# Variants of a minibinder against a Bacillales cupin

The starting design was an 87-residue minibinder of helices and strands, modelled with its third strand running alongside a strand of its target, a cupin type-1 domain-containing protein from Bacillales.

Target sequence: MTRHVYHPRKQAERIAGLGVANVSSLELPLLQGMMMSEIHLERGKGLSPHSHPDTDELCYVIHGEISYFLVDPHTHQNLVYQLVPGQVIHAPIDWCHWITALTPGTILLLIYNTERPHQMDIAPVWAYTLTGPEALQCNSTIAKPHSKALIAPVPLHKKMESDASDEPMPAPPLLMTGYPNNKTTRSR

Starting design: MSERTRNIMRELARFAFENGMMSFLVYNEETDRLKVYLGKTGPDGVLNTALVKLDLRKLTLEEMIERVREGIEEVLEMNRRDEEARR

Structure prediction before any mutation:
Amino acid sequence: MTRHVYHPRKQAERIAGLGVANVSSLELPLLQGMMMSEIHLERGKGLSPHSHPDTDELCYVIHGEISYFLVDPHTHQNLVYQLVPGQVIHAPIDWCHWITALTPGTILLLIYNTERPHQMDIAPVWAYTLTGPEALQCNSTIAKPHSKALIAPVPLHKKMESDASDEPMPAPPLLMTGYPNNKTTRSR
Amino acid sequence: MSERTRNIMRELARFAFENGMMSFLVYNEETDRLKVYLGKTGPDGVLNTALVKLDLRKLTLEEMIERVREGIEEVLEMNRRDEEARR
């Protein structure tokens, strides 16, 4: 009765160059407190900006190369990392992130510490409110395993006054106020 | 980062925005190279993207804009194909 072995790759259904194969308690009935997804991406395809209010996310690169974008809600810095096979990145709870595949045949493993991750998508309005050269920050973050990181700001509507003389546009409510704001779990 | 580089990044970001693109610009001070990530979510919720790599020591702003325009067209073509496949 109890299934302990599952082969997600046989089950991936592809839509628009994205294949998703979940492994949850639906696939492995005794699984508790976690799930994972195997993600297949054609070159140039990606996962749209979103956050998870109820779980961490680990992303392990099985094959190919990706850019992984993070928005730190505390510093408002935009971070980007380029990852190769064998590398792992962590998106903390509530951090907005998105992924782009740089190579054909990209395969990722996403791991969550909940059985059913909730997802809050960033509205298209946020995706287009970032304009204006003055919204760019000097701080660029690109990490090759804990090396220095370079980040270019997402273009914003308004100038930033301090370090870079550029101002970001006001963040859309989605990044800071999405669904329940009480999901910001701060440690002491 | 120089004021010239800031102005370049502003102009490219403005150009991308005016063409309905999400953009993310990454400047490498050591190499004087700029990566322009362009993106637009398609009708199935899949992100369509292009990456444009620019060498600021070799290109004029007009040449950079032209390369970004080509990247935008690539993303828009991907989006059109996704839309057509839906129907």
């Amino acid at each position: 009765m109890t299934r302990h072995v599952y082969h997600p790759r046989k089950q991936a259904e592809r839509i628009a160059g994205l294949g998703v194969a979940n492994v949850s308690s639906l696939e492995l009935p005794l699984l508790q407190g976690m799930m994972m997804s195997e993600i297949h991406l054609e070159r140039g395809k990606g996962l749209s900006p979103h956050s998870h209010p109820d779980t961490d996310e680990l992303c392990y690169v099985i094959h190919g190369e990706i850019s992984y974008f993070l928005v730190d809600p505390h510093t408002h810095q935009n971070l980007v990392y380029q990852l190769v096979p064998g590398q792992v990145i962590h998106a903390p709870i509530d951090w907005c992130h998105w992924i782009t595949a740089l190579t054909p045949g990209t395969i990722l493993l996403l791991i969550y510490n909940t059985e059913r991750p909730h997802q809050m998508d960033i509205a298209p309005v946020w995706a287009y409110t970032l304009t204006g050269p003055e919204a760019l920050q000097c701080n660029s973050t690109i990490a090759k395993p804990h090396s220095k990181a370079l980040i270019a700001p997402v273009p914003l509507h308004k100038k930033m006054e301090s370090d870079a003389s550029d101002e970001p546009m006001p963040a859309p409510p989605l990044l800071m106020t999405g669904y329940p704001n009480n999901k910001t779990t701060r440690s002491r | 980062m120089s004021e010239r580089t800031r102005n370049i990044m502003r102009e490219l970001a403005r150009f991308a925005f005016e063409n309905g693109m999400m953009s993310f610009l990454v400047y490498n001070e050591e190499t004087d190279r700029l990566k322009v990530y362009l993106g637009k979510t398609g009708p199935d919720g899949v992100l369509n993207t292009a990456l444009v790599k620019l060498d600021l020591r070799k290109l004029t702003l007009e040449e950079m804009i032209e390369r970004v325009r080509e990247g935008i067209e690539e993303v828009l073509e991907m989006n059109r194909r996704d839309e057509e496949a839906r129907r």

Binder L47 and T49 made backbone hydrogen bonds with target G46 and G44. Binder V46, N48, M78 and D82 surrounded target K45, while binder M22, F24, V26 and Y37 covered a largely hydrophobic patch that included target F69, V80 and W98.

Each round mutated the reference, meaning the best design so far, and was judged against it. All structures and effects described here are computed predictions, unverified by measurement.

1. Our model estimated that R6->Y left binding about the same. In the binder's first helix, arginine had only grazed target L136, whereas tyrosine packed against it. The added contact brought no evident benefit, and the starting design remained the reference.

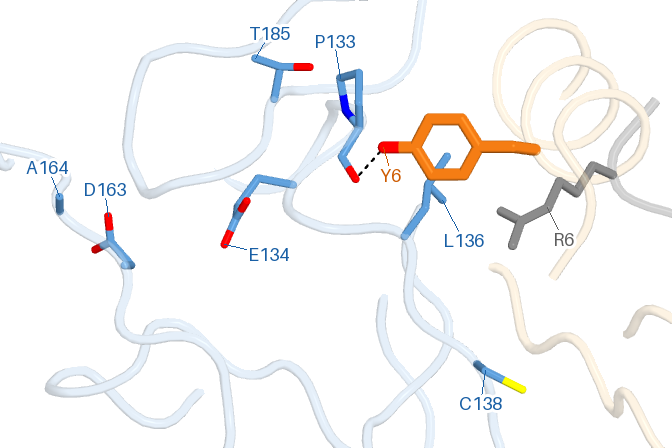
R6->Y near target P133, E134 and L136, with the old side chain in gray, the new one in orange and target residues in blue. Throughout, dashed lines are the polar contacts of just the one model drawn; the discussion ignores those that don't recur across predictions.

2. The predicted effect of R10->V with V46->I on binding was severely detrimental. Binder position 10, in the first helix, gained a contact with target L136. On the third strand, isoleucine met the same target residues as valine had: A16, L18 and K45. These contacts did not explain the loss, and neither mutation could be blamed individually. Both were dropped.

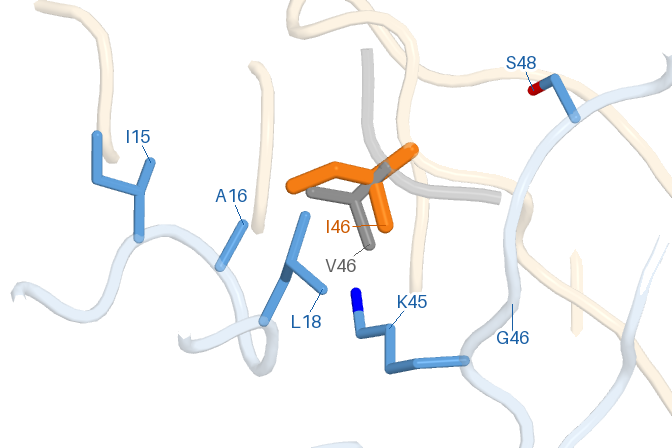
V46->I beside target A16, L18 and K45.

3. Given R10->Y and N48->V, the model expected greatly diminished binding. It could not place this variant reliably on the target, and the pair was discarded. Binder R10 had made no lasting contact, but N48, on the third strand, had hydrogen-bonded to target K45. Valine's side chain cannot make that bond, a possible cause that this round alone could not establish.

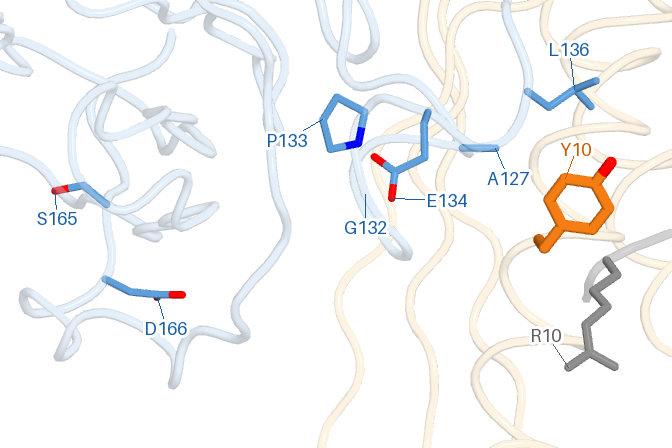
R10->Y near target G132, P133 and L136.

4. Carrying F24->W and M78->K, the modelled complex appeared about as stable as the reference. On the binder's first strand, tryptophan kept phenylalanine's contacts with target F69, N78 and W98 and exchanged V80 for V71. In the second helix, methionine had rested against target G44 and K45, whereas lysine only brushed R43 and G44. Binder Y37 and T49 also gained interactions with target T100. The mutations may each have been harmless or may have offset one another; neither was kept.

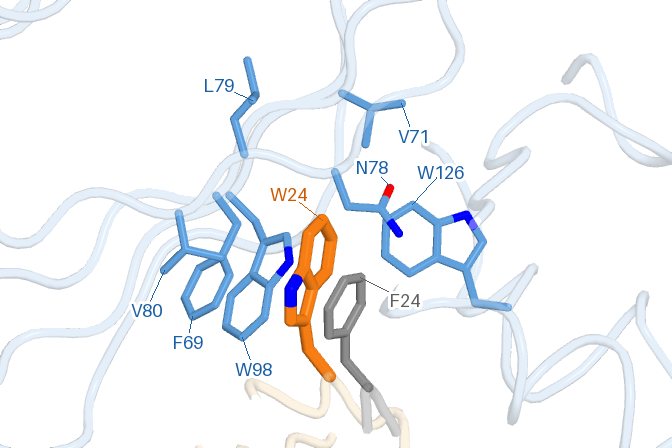
F24->W among target F69, V71, N78, V80 and W98.

5. The predicted grip of the R14->W variant on the target neither tightened nor loosened appreciably. Neither side chain at this first-helix position made sustained contact with the target, so the large ring probably had nothing to bury itself against. The reference stood.

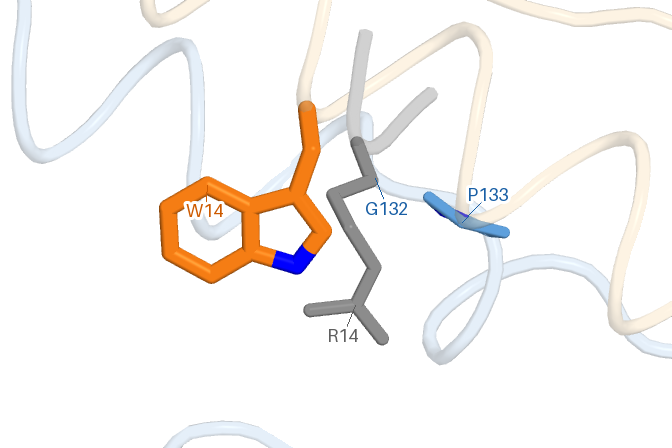
R14->W with target G132 and P133.

6. Our model estimated that K40->M made little difference to binding. This second-strand position did not engage the target as either lysine or methionine. The pose shifted and binder M22 reached target A127, without apparent advantage, so K40 was retained.

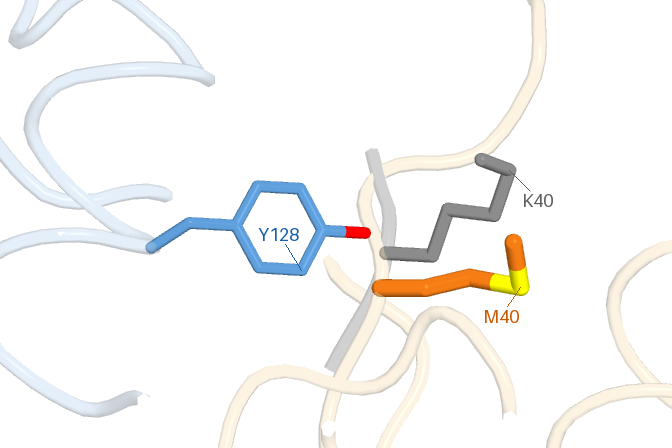
K40->M with target Y128.

7. The computed effect of L47->G on binding was strongly detrimental. Binder L47, on the third strand, had paired its backbone with target G46 and packed against target G46, L47 and S48. With glycine, the model found no dependable placement. Removing the side chain likely cost packing and may have made the strand too flexible. The mutation was dropped.

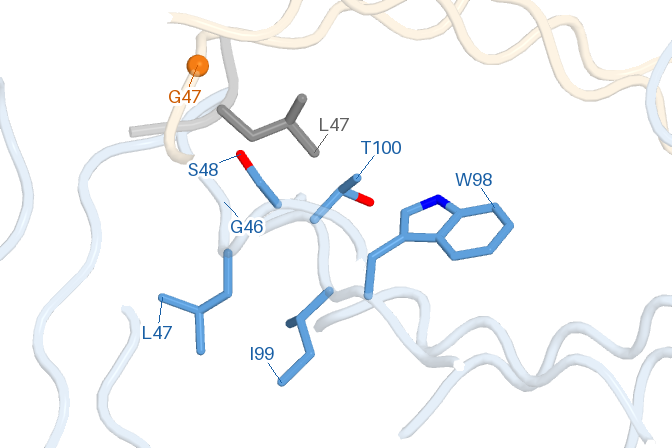
L47->G, with the variant laid onto the earlier design's pose, beside target G46, L47 and S48.

8. Given L47->I, the model expected diminished binding. Isoleucine preserved the backbone pairing and leucine's packing partners, and also reached target W98. Elsewhere the binder gained interactions with target T100 and the backbone of S48, but binder T41 lost its hydrogen bond to target S48, and binder D44 and V46 parted from target I15 and A16. Branching next to the backbone may have seated the strand less well despite the similar hydrophobicity. Leucine stayed.

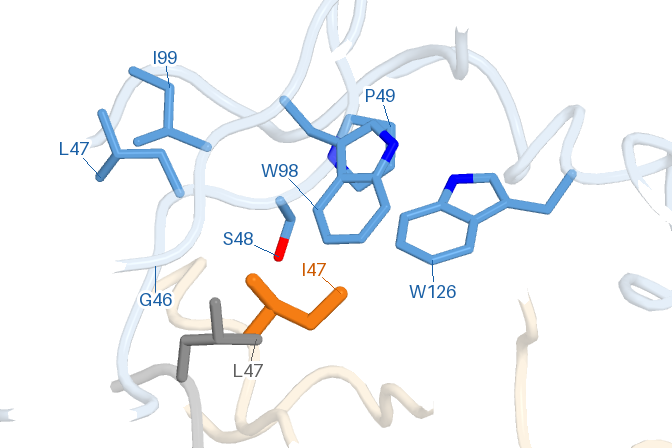
L47->I beside target G46, L47, S48 and W98.

9. Carrying D44->L, the predicted complex appeared roughly as stable as the reference. Aspartate in this binder loop had lain against target I15, and leucine touched both I15 and A16. A more hydrophobic side chain seemed to offer little here, and it was not carried forward.

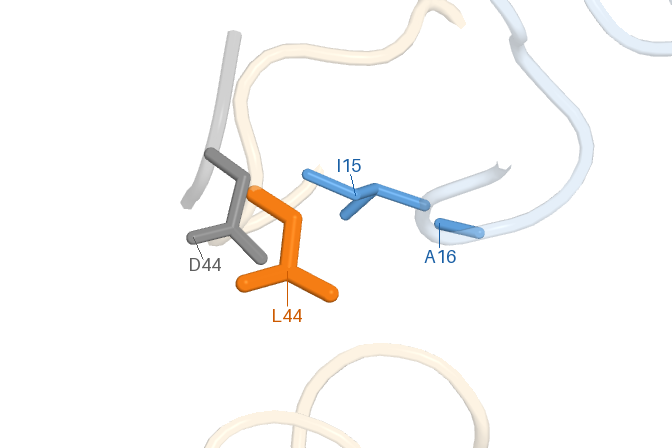
D44->L beside target I15 and A16.

10. The modelled grip of the R10->Y variant on the target was essentially unchanged. Tyrosine settled against target P133, where arginine had had no regular partner, and binder M22 picked up target A127. The mutation was not kept. Its neutrality did suggest that the large loss in round 3 came from N48->V, either alone or in combination with the tyrosine.

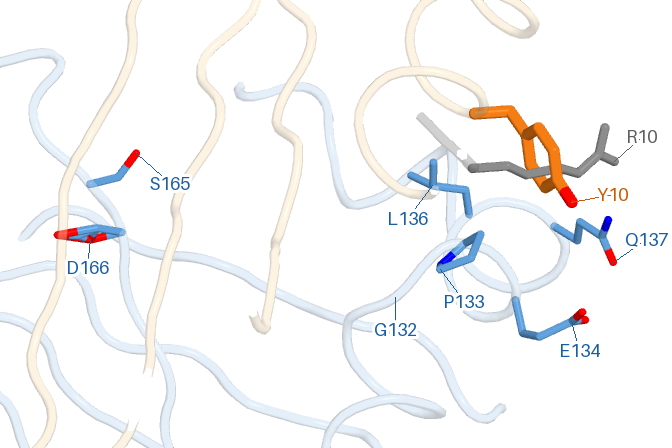
R10->Y near target P133, E134 and L136.

11. Our model estimated that Y37->H boosted binding. On the binder's second strand, tyrosine had hydrogen-bonded to target S67 and packed against S67 and F69. Histidine kept only the F69 contact, so the contacts alone did not account for the gain. The smaller ring may have let the binder settle more comfortably as the pose shifted. This variant became the reference.

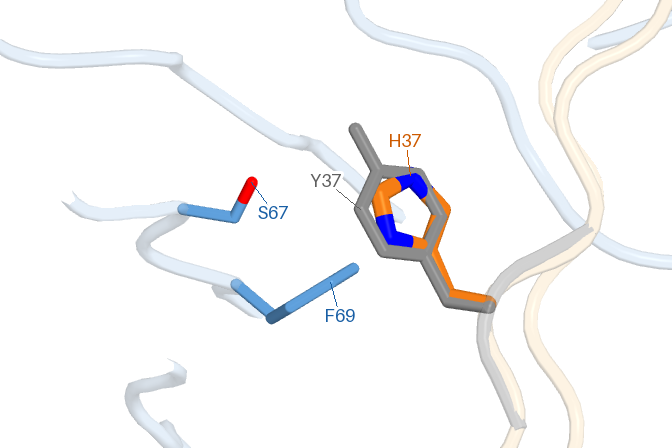
Y37->H, with the old binder laid onto the new pose, beside target S67 and F69.

12. The predicted effect of E29->S with D44->T on binding was detrimental. Both positions lay in binder loops. Position 29 had no persistent target contact before or after, and threonine touched target I15 and A16, as D44 did in the new reference. The binder nevertheless adopted a different pose. Removing two negative charges might have contributed, but the local contacts gave no explanation and the mutations were not separated. Neither was kept.

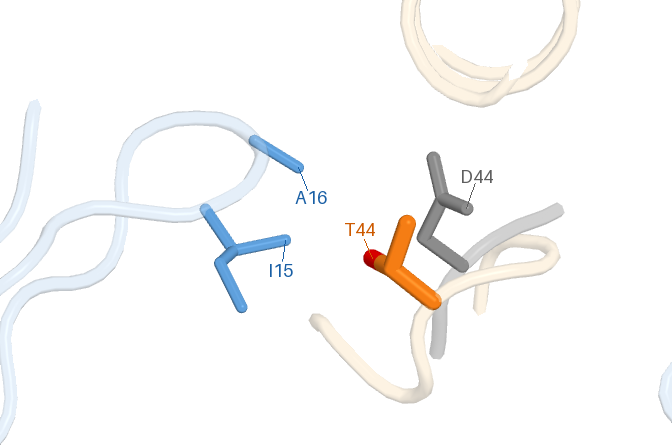
D44->T beside target I15 and A16.

13. Given T41->S, the model expected weaker binding. Serine preserved this second-strand residue's hydrogen bond to target S48. Binder G20 and M22 even gained contacts with target Y128, and binder G45 paired with the backbone of target S48. Threonine's methyl group may have helped hold the strand in shape, although the contacts themselves revealed no cause. T41 stayed.

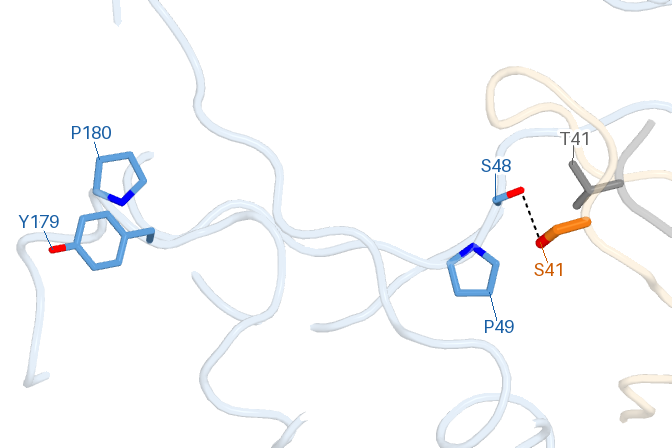
T41->S near target S48 and P49.

14. Carrying L47->A, the modelled complex appeared far less stable than the reference. Alanine kept the backbone bond and packing with target G46 but no longer reached target L47 or S48. Hydrogen bonds around target S48 rearranged, and binder V46 lost contact with target K45. Together with the glycine and isoleucine results, this suggested that the site depended on both the bulk and the shape of leucine, which was retained.

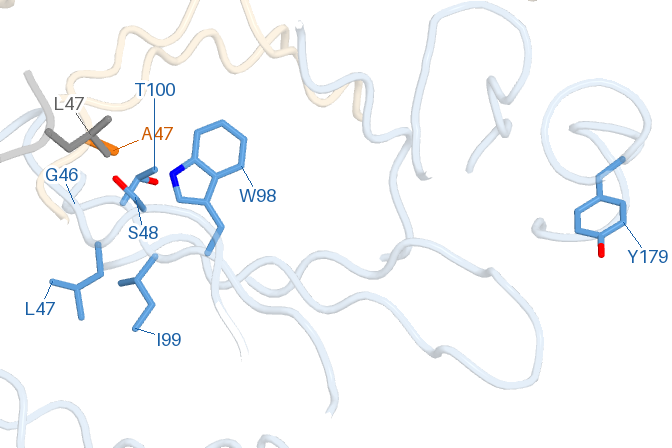
L47->A beside target G46, L47 and S48.

15. The predicted grip of the variant carrying M21->L and T49->S tightened. Binder position 21, in a loop, made no lasting target contact in either form. On the third strand, serine reproduced threonine's hydrogen bonds to the backbone of target G44 and its packing against T100. The pose shifted, but these unchanged contacts did not explain the gain, and neither mutation could be credited alone. Both were carried forward.

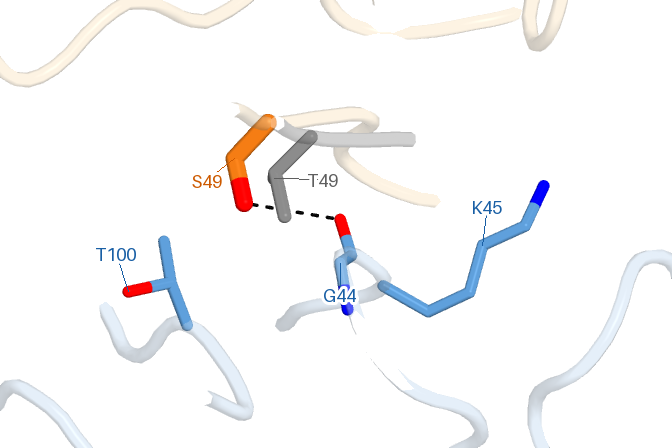
T49->S beside target G44, K45 and T100.

The best design overall combined M21->L, Y37->H and T49->S. It was predicted to bind far better than the starting design, with a confidently modelled interface.

Final design: MSERTRNIMRELARFAFENGLMSFLVYNEETDRLKVHLGKTGPDGVLNSALVKLDLRKLTLEEMIERVREGIEEVLEMNRRDEEARR

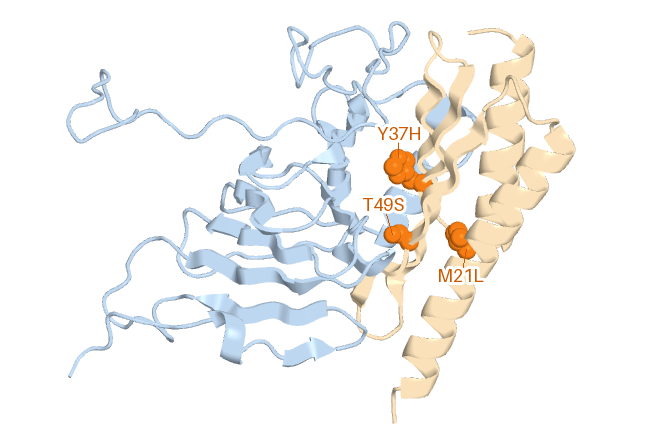
The whole final complex, with the target in pale blue, the binder in pale orange and the side chains that differ from the start as orange spheres.

For this target, the predictions favored a binder strand paired with target G44 and G46. The clearest preference was for leucine at binder position 47, against target G46, L47 and S48. Nearby, the best design placed a small hydroxyl side chain at position 49 and enclosed target K45 with packing from V46 and M78, a hydrogen bond from N48 and a salt bridge from D82. Hydrophobic binder M22 and F24 covered target W98 and its surroundings, and histidine was preferred to tyrosine at position 37, against target F69. Binder K35, initially bonded to target Q82, ended in a salt bridge with target D166. Several of these residues were never varied alone, so their roles rested mainly on the modelled contacts.

The predictions argued against shrinking binder L47 or exchanging it for isoleucine, and against serine at position 41. V46->I, N48->V and D44->T also warranted caution, though each was tried only alongside another mutation. Aromatic residues at binder positions 6, 10 and 14, or hydrophobic ones at 40 and 44, brought no predicted gain in binding, even where they added contacts.